Target, an ABM domain-containing protein (the sequence may be one domain of it): MVVLQIEHKVQNFDSWKKAFENDPIDRKKSGVRSYRIYRPGDDPNYVIIDLEFENLETAQNALSALRNLWTKVEGTVMFNPQIRILDLVETKVY

Starting binder, a 121-residue nanobody (VHH): QVQLVESGGGLVQPGGSLRLSCAASGFRFSYYDMTWVRQAPGKGPEWIATIYMDGKTEYADSTKGRFTISRDNAKNTLYLQMTSLKPEDTALYYCARLSRGYRAKNNYDYRGPGTQVTVSS

Folding the sequences together gives this model.
Amino acid sequence: MVVLQIEHKVQNFDSWKKAFENDPIDRKKSGVRSYRIYRPGDDPNYVIIDLEFENLETAQNALSALRNLWTKVEGTVMFNPQIRILDLVETKVY
Amino acid sequence: QVQLVESGGGLVQPGGSLRLSCAASGFRFSYYDMTWVRQAPGKGPEWIATIYMDGKTEYADSTKGRFTISRDNAKNTLYLQMTSLKPEDTALYYCARLSRGYRAKNNYDYRGPGTQVTVSS
Repeated sequence: MVVLQIEHKVQNFDSWKKAFENDPIDRKKSGVRSYRIYRPGDDPNYVIIDLEFENLETAQNALSALRNLWTKVEGTVMFNPQIRILDLVETKVY
Repeated sequence: QVQLVESGGGLVQPGGSLRLSCAASGFRFSYYDMTWVRQAPGKGPEWIATIYMDGKTEYADSTKGRFTISRDNAKNTLYLQMTSLKPEDTALYYCARLSRGYRAKNNYDYRGPGTQVTVSS
């Protein structure tokens, strides 16, 4: 399991959230197994998004689709996305 | 303990070819976009080419069509194939690991010591 973590500034969270919900890359078909969206408590116009994938290859293909999308939307609803690949080492629920 | 070590530089005549290699260690190479940057004496750094983790590539206009960036993730190695070399290509060539930005071509967090390429007759 790998996580593609994306973070960036948004112009308006509600507008960005609507654009995200429209799902322009088709997250399920792109291999996204689940996602989480965070807003930092000290910056309401910033988002952190964890997209979970089965493996690195699936995450890389989705990132390619996201980079194509970003050529069209960066500078409008969202700005300067930063990305990181994470290995999911452990999950524990108490 | 990120390490990047370039090799394959040397003296070559105009019109010649060289293949540079960059051995990476201390990080998960396949998780990062990688780039080549060169610096000639008395000049600022010049971006040459980037290869993204999905395999897509971009090239500076000055080297487009003459240079090819590639990677072998199984060997943790970045490559630059250079052809039709000119005296203006004389520089110290660095490989670098890009920071995580969408348009981060010139924003890297680690680079190697570089390998010298000298194009002279």

The modelled site spanned a target helix, carrying Leu56, Gln60, Leu63, Ser64, Arg67 and Trp70, and a neighbouring stretch, mostly strand, from Pro81 to Asp87. In the binder's CDR1 loop, Arg28 and Asp33 formed salt bridges with target Asp87 and Arg67, respectively. CDR2 lay against the helix, and CDR3 made backbone hydrogen bonds with target residues Pro81 to Ile83.

Numbering is sequential along each chain and follows no antibody scheme. All structures and effects were computed by structure prediction, and none was measured. Each design was made by editing the best binder so far, called the reference, and was compared with it.

## Design 1

Tyr31Ile in CDR1 with Lys56Gln in CDR2 was predicted to be deleterious. Ile31 still packed against target Leu56 and Ile85 but lost the tyrosine's packing and hydrogen bond with Asp87. Gln56 added hydrogen bonds to the target helix and binder Asp54 gained a salt bridge with target Arg67, while binder Met53 and Arg100 lost some packing. The missing aromatic ring and hydroxyl may have outweighed the polar gains.

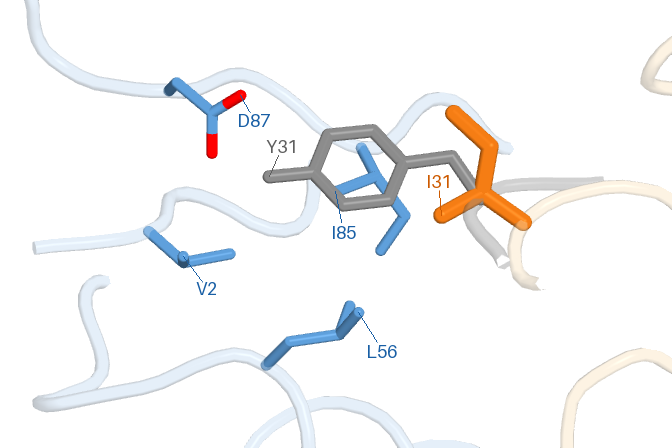
Tyr31Ile beside target Leu56, Ile85 and Asp87, with the old side chain in gray, the new one in orange and target residues in blue. In every panel, a dashed line is a polar contact in that particular model; a bond that most other predictions lack is treated as absent in the text.

## Design 2

With Arg100Ile and Arg103Asn, both in CDR3, the modelled interaction got weaker. Ile100 kept the backbone hydrogen bond with target Ile83, packed along the strand and removed a positive charge from beside target Arg84. Asn103 gave up only a glancing contact with target Glu74. These contacts did not explain the decline.

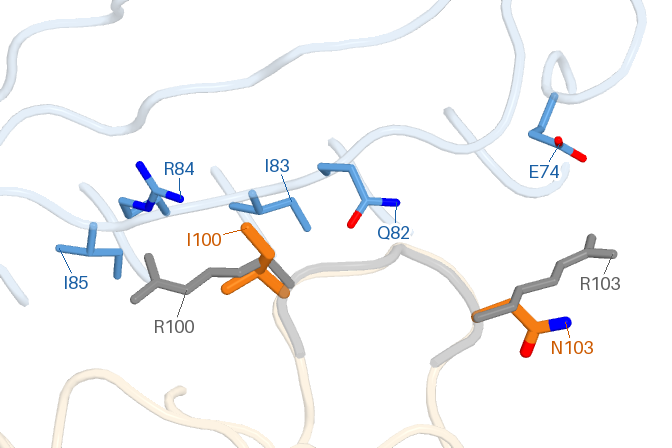
Arg100Ile and Arg103Asn, with target Glu74, Gln82, Ile83 and Arg84.

## Design 3

Asp54Glu in CDR2, combined with Arg100Tyr, was predicted to be neutral. Where Asp54 had hydrogen-bonded to target Ser64, the longer glutamate lay along Gln60, Ser64 and Arg67 and formed a salt bridge with Arg67. Tyr100 gained a hydrogen bond to target Arg84 but lost the backbone pairing with Ile83. A gain and a loss may have cancelled, and the starting binder remained the reference.

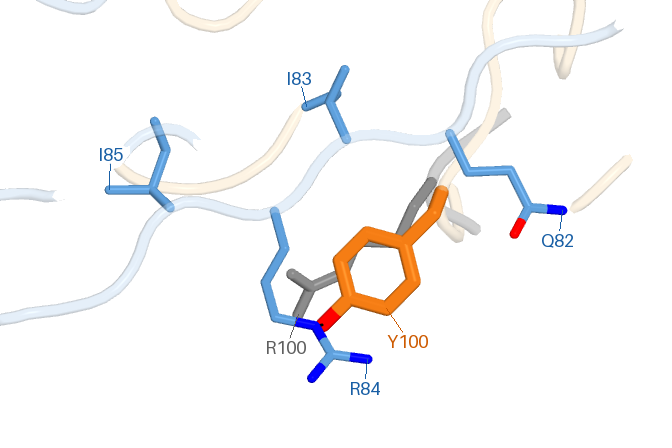
Arg100Tyr beside target Gln82, Ile83 and Arg84.

## Design 4

The predicted effect of Arg100Lys and Gly101Arg was strongly negative. The binder could not be placed reliably, so no new contacts could be read. Gly101 had made a backbone hydrogen bond to target Gln82, and a bulky side chain may not fit so near the strand, although the edits were not separated.

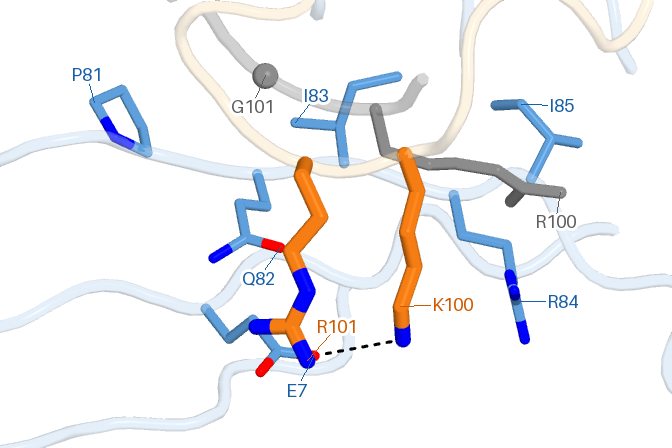
Arg100Lys and Gly101Arg, with target Glu7 and Pro81 to Ile85.

## Design 5

Asp54Glu with Tyr102Trp in CDR3 made the modelled interaction much stronger. Glu54 again packed along the helix and paired with target Arg67. Trp102 kept the tyrosine's packing against target Trp70, Thr71, Glu74 and Pro81 and its backbone pairing with Pro81. It lost a hydrogen bond to target Thr71 but reached Asn80 and gained a backbone hydrogen bond to Arg67. The larger indole ring plausibly filled the space between helix and loop better, though its share of the gain was not isolated. Both edits were carried forward.

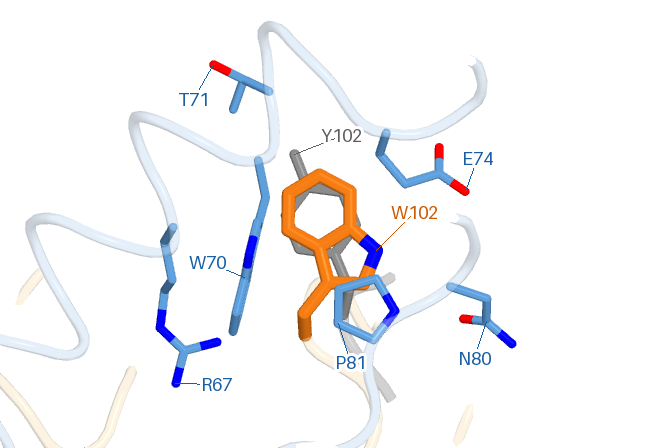
Tyr102Trp among target Arg67, Trp70, Thr71, Glu74, Asn80 and Pro81.

## Design 6

Met53Ile and Lys56Pro, both in CDR2, were together predicted to be beneficial. Ile53 retained the backbone hydrogen bond to target Gln60 and confined its packing to the hydrophobic Leu63 and Ile85. Pro56 gave up hydrogen bonds to target Ser64 and Asn68. Binder Glu54 now also touched target Leu63, while binder Ser30 lost its bond to target Gln60. The contacts alone did not explain the gain, but the two less flexible residues may have steadied the loop. This design became the reference.

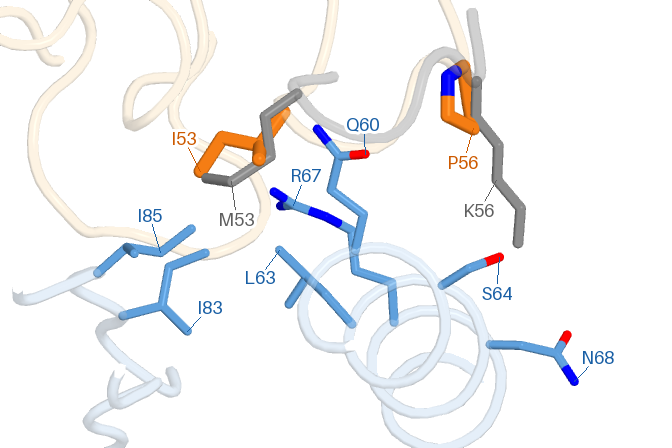
Met53Ile and Lys56Pro, with target Gln60, Leu63, Ser64, Asn68 and Ile85.

## Design 7

Combining Arg100Tyr with the reversions Ile53Met and Trp102Tyr was predicted to be strongly deleterious. In the reference, Arg100 had a salt bridge with target Glu7 as well as its backbone pairing with Ile83, and Tyr100 made neither. Tyr102 lost the contacts with target Arg67 and Asn80. Met53 matched the isoleucine's contacts, which pointed to CDR3 as the likelier cause.

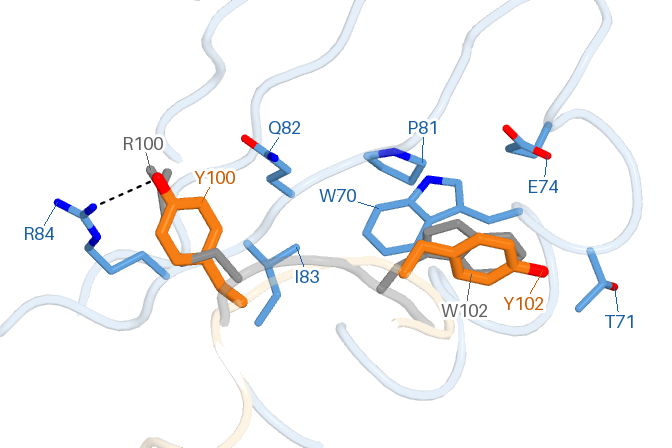
Trp102Tyr and Arg100Tyr, with target Trp70, Pro81, Ile83 and Arg84.

## Design 8

Ile53Met, Trp102Tyr and Arg103Lys had a negative predicted effect. Tyr102 again lacked the bond to target Arg67 and the packing against Asn80, although it hydrogen-bonded to the Thr71 backbone. Met53 added packing against target Gln60, and Lys103 made no lasting contact. The milder decline than in design 7 was consistent with a benefit from keeping binder Arg100.

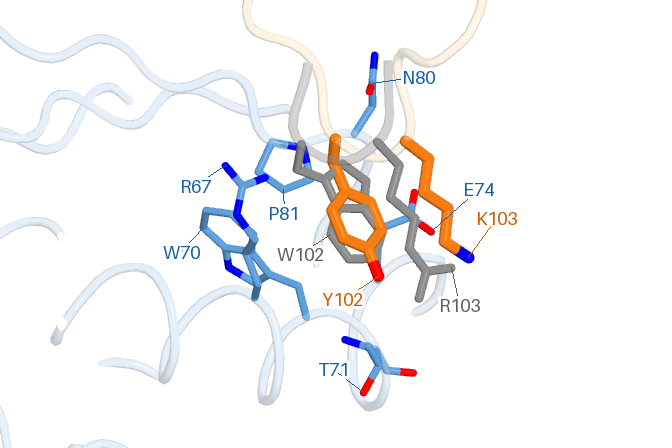
Trp102Tyr and Arg103Lys, with target Arg67, Trp70, Thr71 and Asn80.

## Design 9

With Tyr31Lys and Trp102Tyr, the modelled interaction got much weaker. No dependable binding geometry emerged. The other designs reverting to Tyr102 could all be placed, so suspicion fell on Lys31, which would put a charge where an aromatic ring had covered target Leu56 and Ile85.

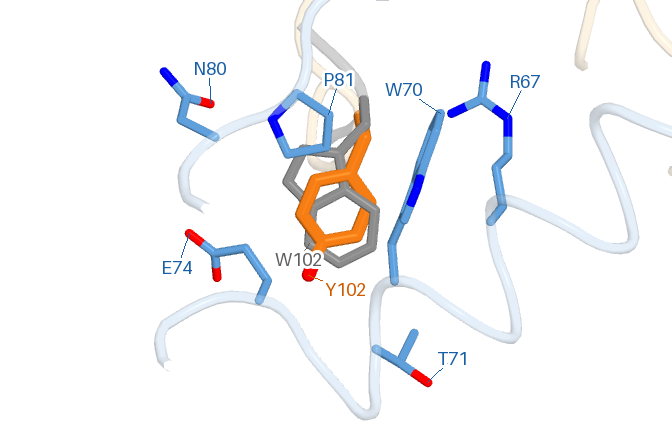
Trp102Tyr, with target Arg67, Trp70, Asn80 and Pro81.

## Design 10

Ser30Trp in CDR1, with Tyr52Trp and Glu54Tyr in CDR2, was predicted to be highly deleterious. The binder's position became uncertain. In the reference, Ser30 had only grazed target Leu56, while Tyr52 and Glu54 both engaged target Arg67. Loss of the Glu54 salt bridge, crowding by the larger rings, or both could have been responsible.

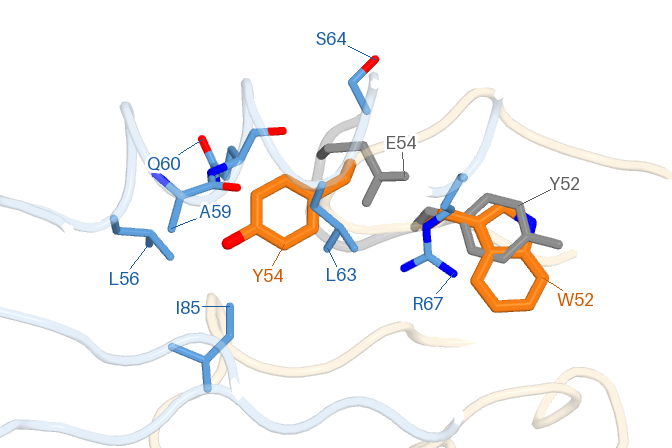
Glu54Tyr and Tyr52Trp laid onto the reference pose, with target Gln60, Leu63, Ser64 and Arg67.

## Design 11

For Asp33Tyr and Tyr52Asp, the predicted effect was strongly negative. The edits swapped the acid that had paired with target Arg67 and the ring that had rested against it, and no trustworthy pose resulted. Keeping the same groups nearby was apparently not enough, perhaps because a salt bridge depends on where the carboxylate sits.

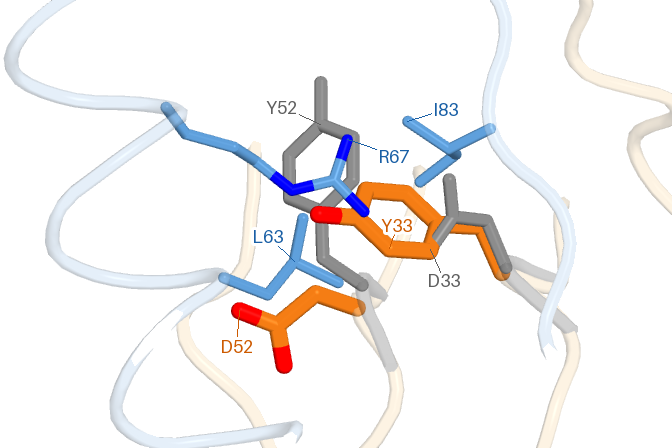
Asp33Tyr and Tyr52Asp laid onto the reference pose, with target Leu63, Arg67 and Ile83.

## Design 12

Glu54Ala and Gly101Ser left the modelled interaction much weaker. Ala54 touched only target Gln60, losing the salt bridge with Arg67 and the rest of the glutamate's packing along the helix. Ser101, like the reference glycine, made only marginal contacts. The visible loss was thus at position 54, though serine may also have disturbed a backbone shape that suits glycine.

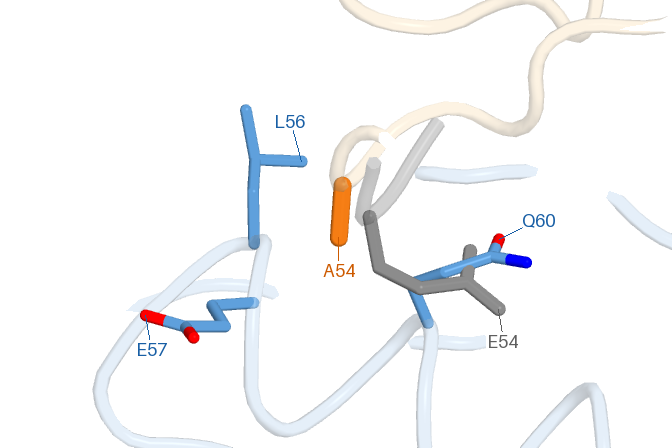
Glu54Ala, with the old binder laid onto the new pose beside target Leu56, Glu57 and Gln60.

## Design 13

Glu54Phe, Arg100Tyr and Trp102Ile had a large negative predicted effect. Phe54 packed against target Leu56 and Gln60 and no longer engaged Arg67. Tyr100 lost the salt bridge with target Glu7 and the backbone pairing with Ile83. The smaller Ile102 touched target Arg67, Trp70 and Ile83 but lost Thr71, Glu74, Asn80 and Pro81. Binder Ile53 also lost its bond to target Gln60. A new salt bridge from binder Arg103 to target Glu74 apparently could not compensate.

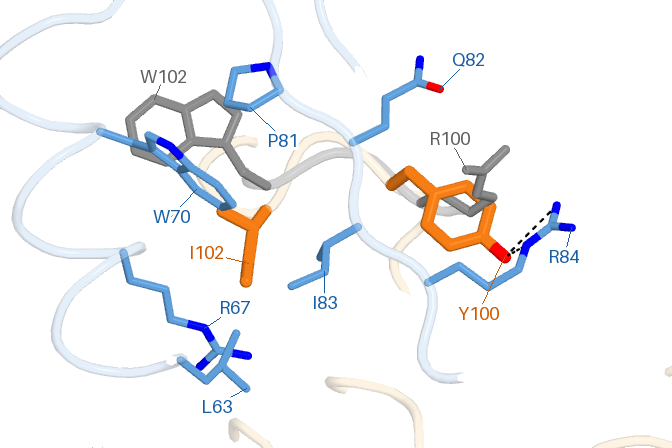
Arg100Tyr and Trp102Ile, with target Arg67, Trp70, Pro81, Ile83 and Arg84.

## Design 14

Phe29Leu in CDR1, Tyr52Arg in CDR2 and Asn107Asp in CDR3 were jointly predicted to be beneficial. Positions 29 and 107 made no persistent target contact before or after. Arg52 packed against target Arg67 as the tyrosine had, while bringing like charges close together. The contacts did not account for the improvement, although the binder's Asp33 and Glu54 may have tempered the repulsion. All three edits entered the reference.

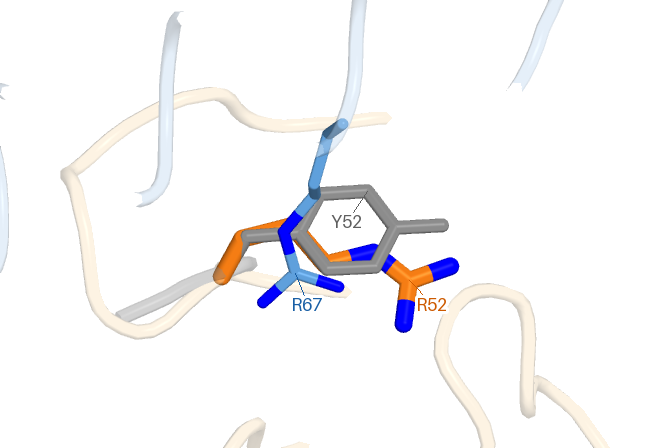
Tyr52Arg beside target Arg67.

## Design 15

The modelled interaction got weaker with Arg52Met and Arg103Leu. Met52 kept the packing against target Arg67 without the like charge, and Leu103 lost only a faint contact with target Thr71. As in design 2, removing an apparent repulsion while also replacing Arg103 gave a decline that the contacts left unexplained.

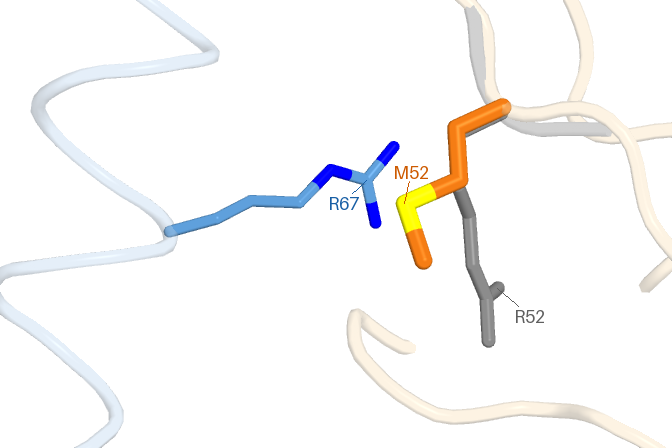
Arg52Met beside target Arg67.

## Design 16

Ile53Met and Trp102Tyr, this time with Lys105Arg in CDR3, were predicted to be deleterious. Tyr102 kept most of the tryptophan's contacts, losing the packing against target Thr71 and adding a hydrogen bond to Glu74. Met53 reached target Ile83, binder Ser30 regained its bond to target Gln60, and position 105 stayed out of contact. The contacts offered little explanation, but the result echoed design 8, which shared both reversions.

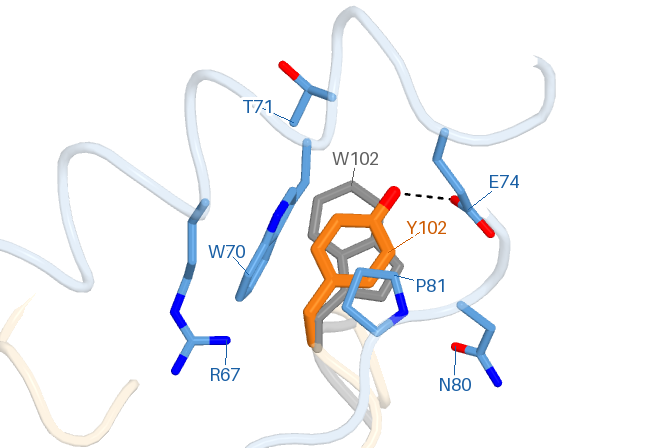
Trp102Tyr, with target Trp70, Thr71, Glu74 and Pro81.

## Design 17

The predicted effect of Tyr31Lys, Ile53Leu and Arg103Pro was strongly negative. As in design 9, a binder carrying Lys31 could not be positioned with confidence. Loss of the tyrosine's contacts with target Leu56, Ile85 and Asp87 was a plausible cause, though altered packing at position 53 or a proline in CDR3 could have contributed.

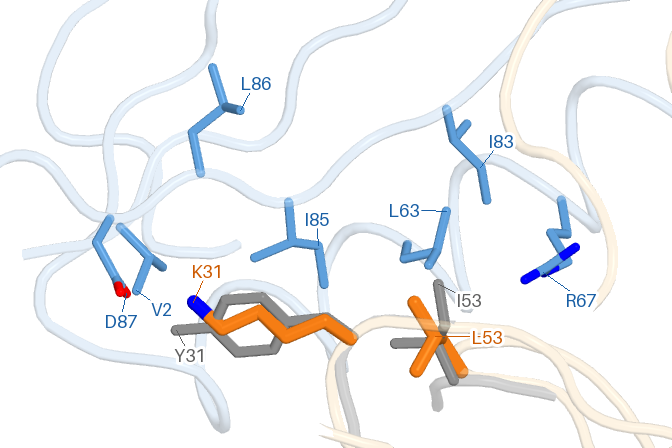
Tyr31Lys and Ile53Leu laid onto the reference pose, with target Leu63, Ile85 and Asp87.

## Design 18

Tyr31Asn with the reversion Arg52Tyr made the modelled interaction much weaker. Asn31 reached only target Ile85, losing Leu56 and Asp87, while Tyr52 still rested against target Arg67. Because earlier references had carried Tyr52, the small polar residue at position 31 was probably the larger problem.

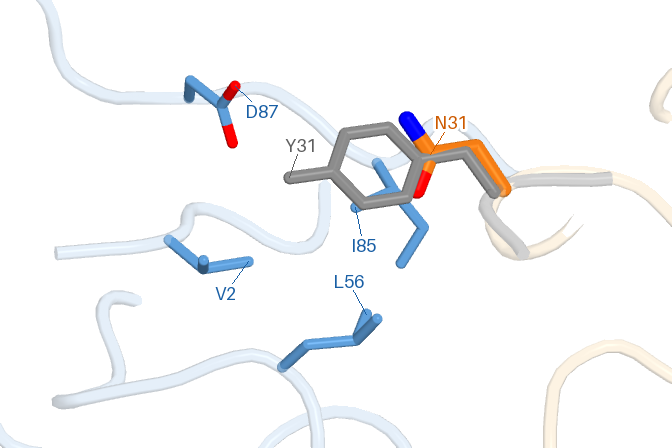
Tyr31Asn beside target Val2, Leu56, Ile85 and Asp87.

## Final design and predicted preferences

The best binder overall was design 14: QVQLVESGGGLVQPGGSLRLSCAASGFRLSYYDMTWVRQAPGKGPEWIATIRIEGPTEYADSTKGRFTISRDNAKNTLYLQMTSLKPEDTALYYCARLSRGWRAKNDYDYRGPGTQVTVSS

It carried Phe29Leu, Tyr52Arg, Met53Ile, Asp54Glu, Lys56Pro, Tyr102Trp and Asn107Asp. Its interface was predicted with confidence, and its modelled interaction was much stronger than that of the starting binder.

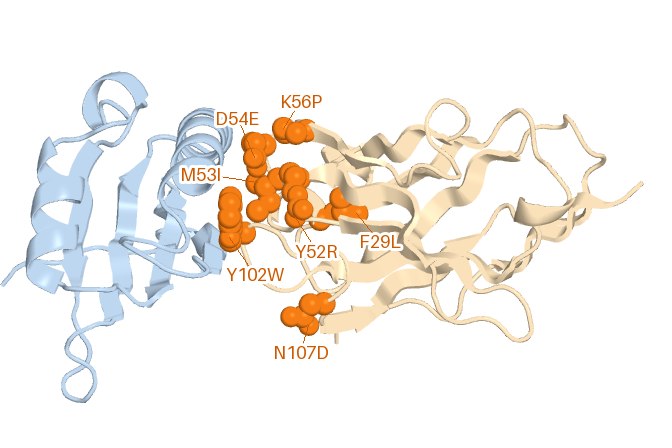
The final complex, with the target in pale blue, the binder in pale orange and side chains that differ from the start as orange spheres.

The predictions favored two aromatic anchors on the binder: Tyr31, covering target Leu56 and Ile85 and hydrogen-bonding to Asp87, and Trp102, set among target Trp70, Thr71, Glu74, Asn80 and Pro81. Between them, they favored acids directed at target Arg67, namely Asp33 and a Glu54 long enough to pack along the helix too. Hydrophobic Ile53 over target Leu63 and Ile85 was favored in combination with Pro56, and Arg52 in combination with Leu29 and Asp107. Binder Arg100 and Gly101 held the target strand through backbone hydrogen bonds, with Arg100 also reaching target Glu7. Binder Arg28 paired with target Asp87 but was never varied.

Because edits always came in groups, these single-position preferences remained inferences. The predictions disfavored designs that put a non-aromatic residue at binder position 31, removed the acid at 33 or 54, added a side chain at 101 or shrank Trp102. They also gave no support to replacing an arginine merely because it lay near a positive charge on the target.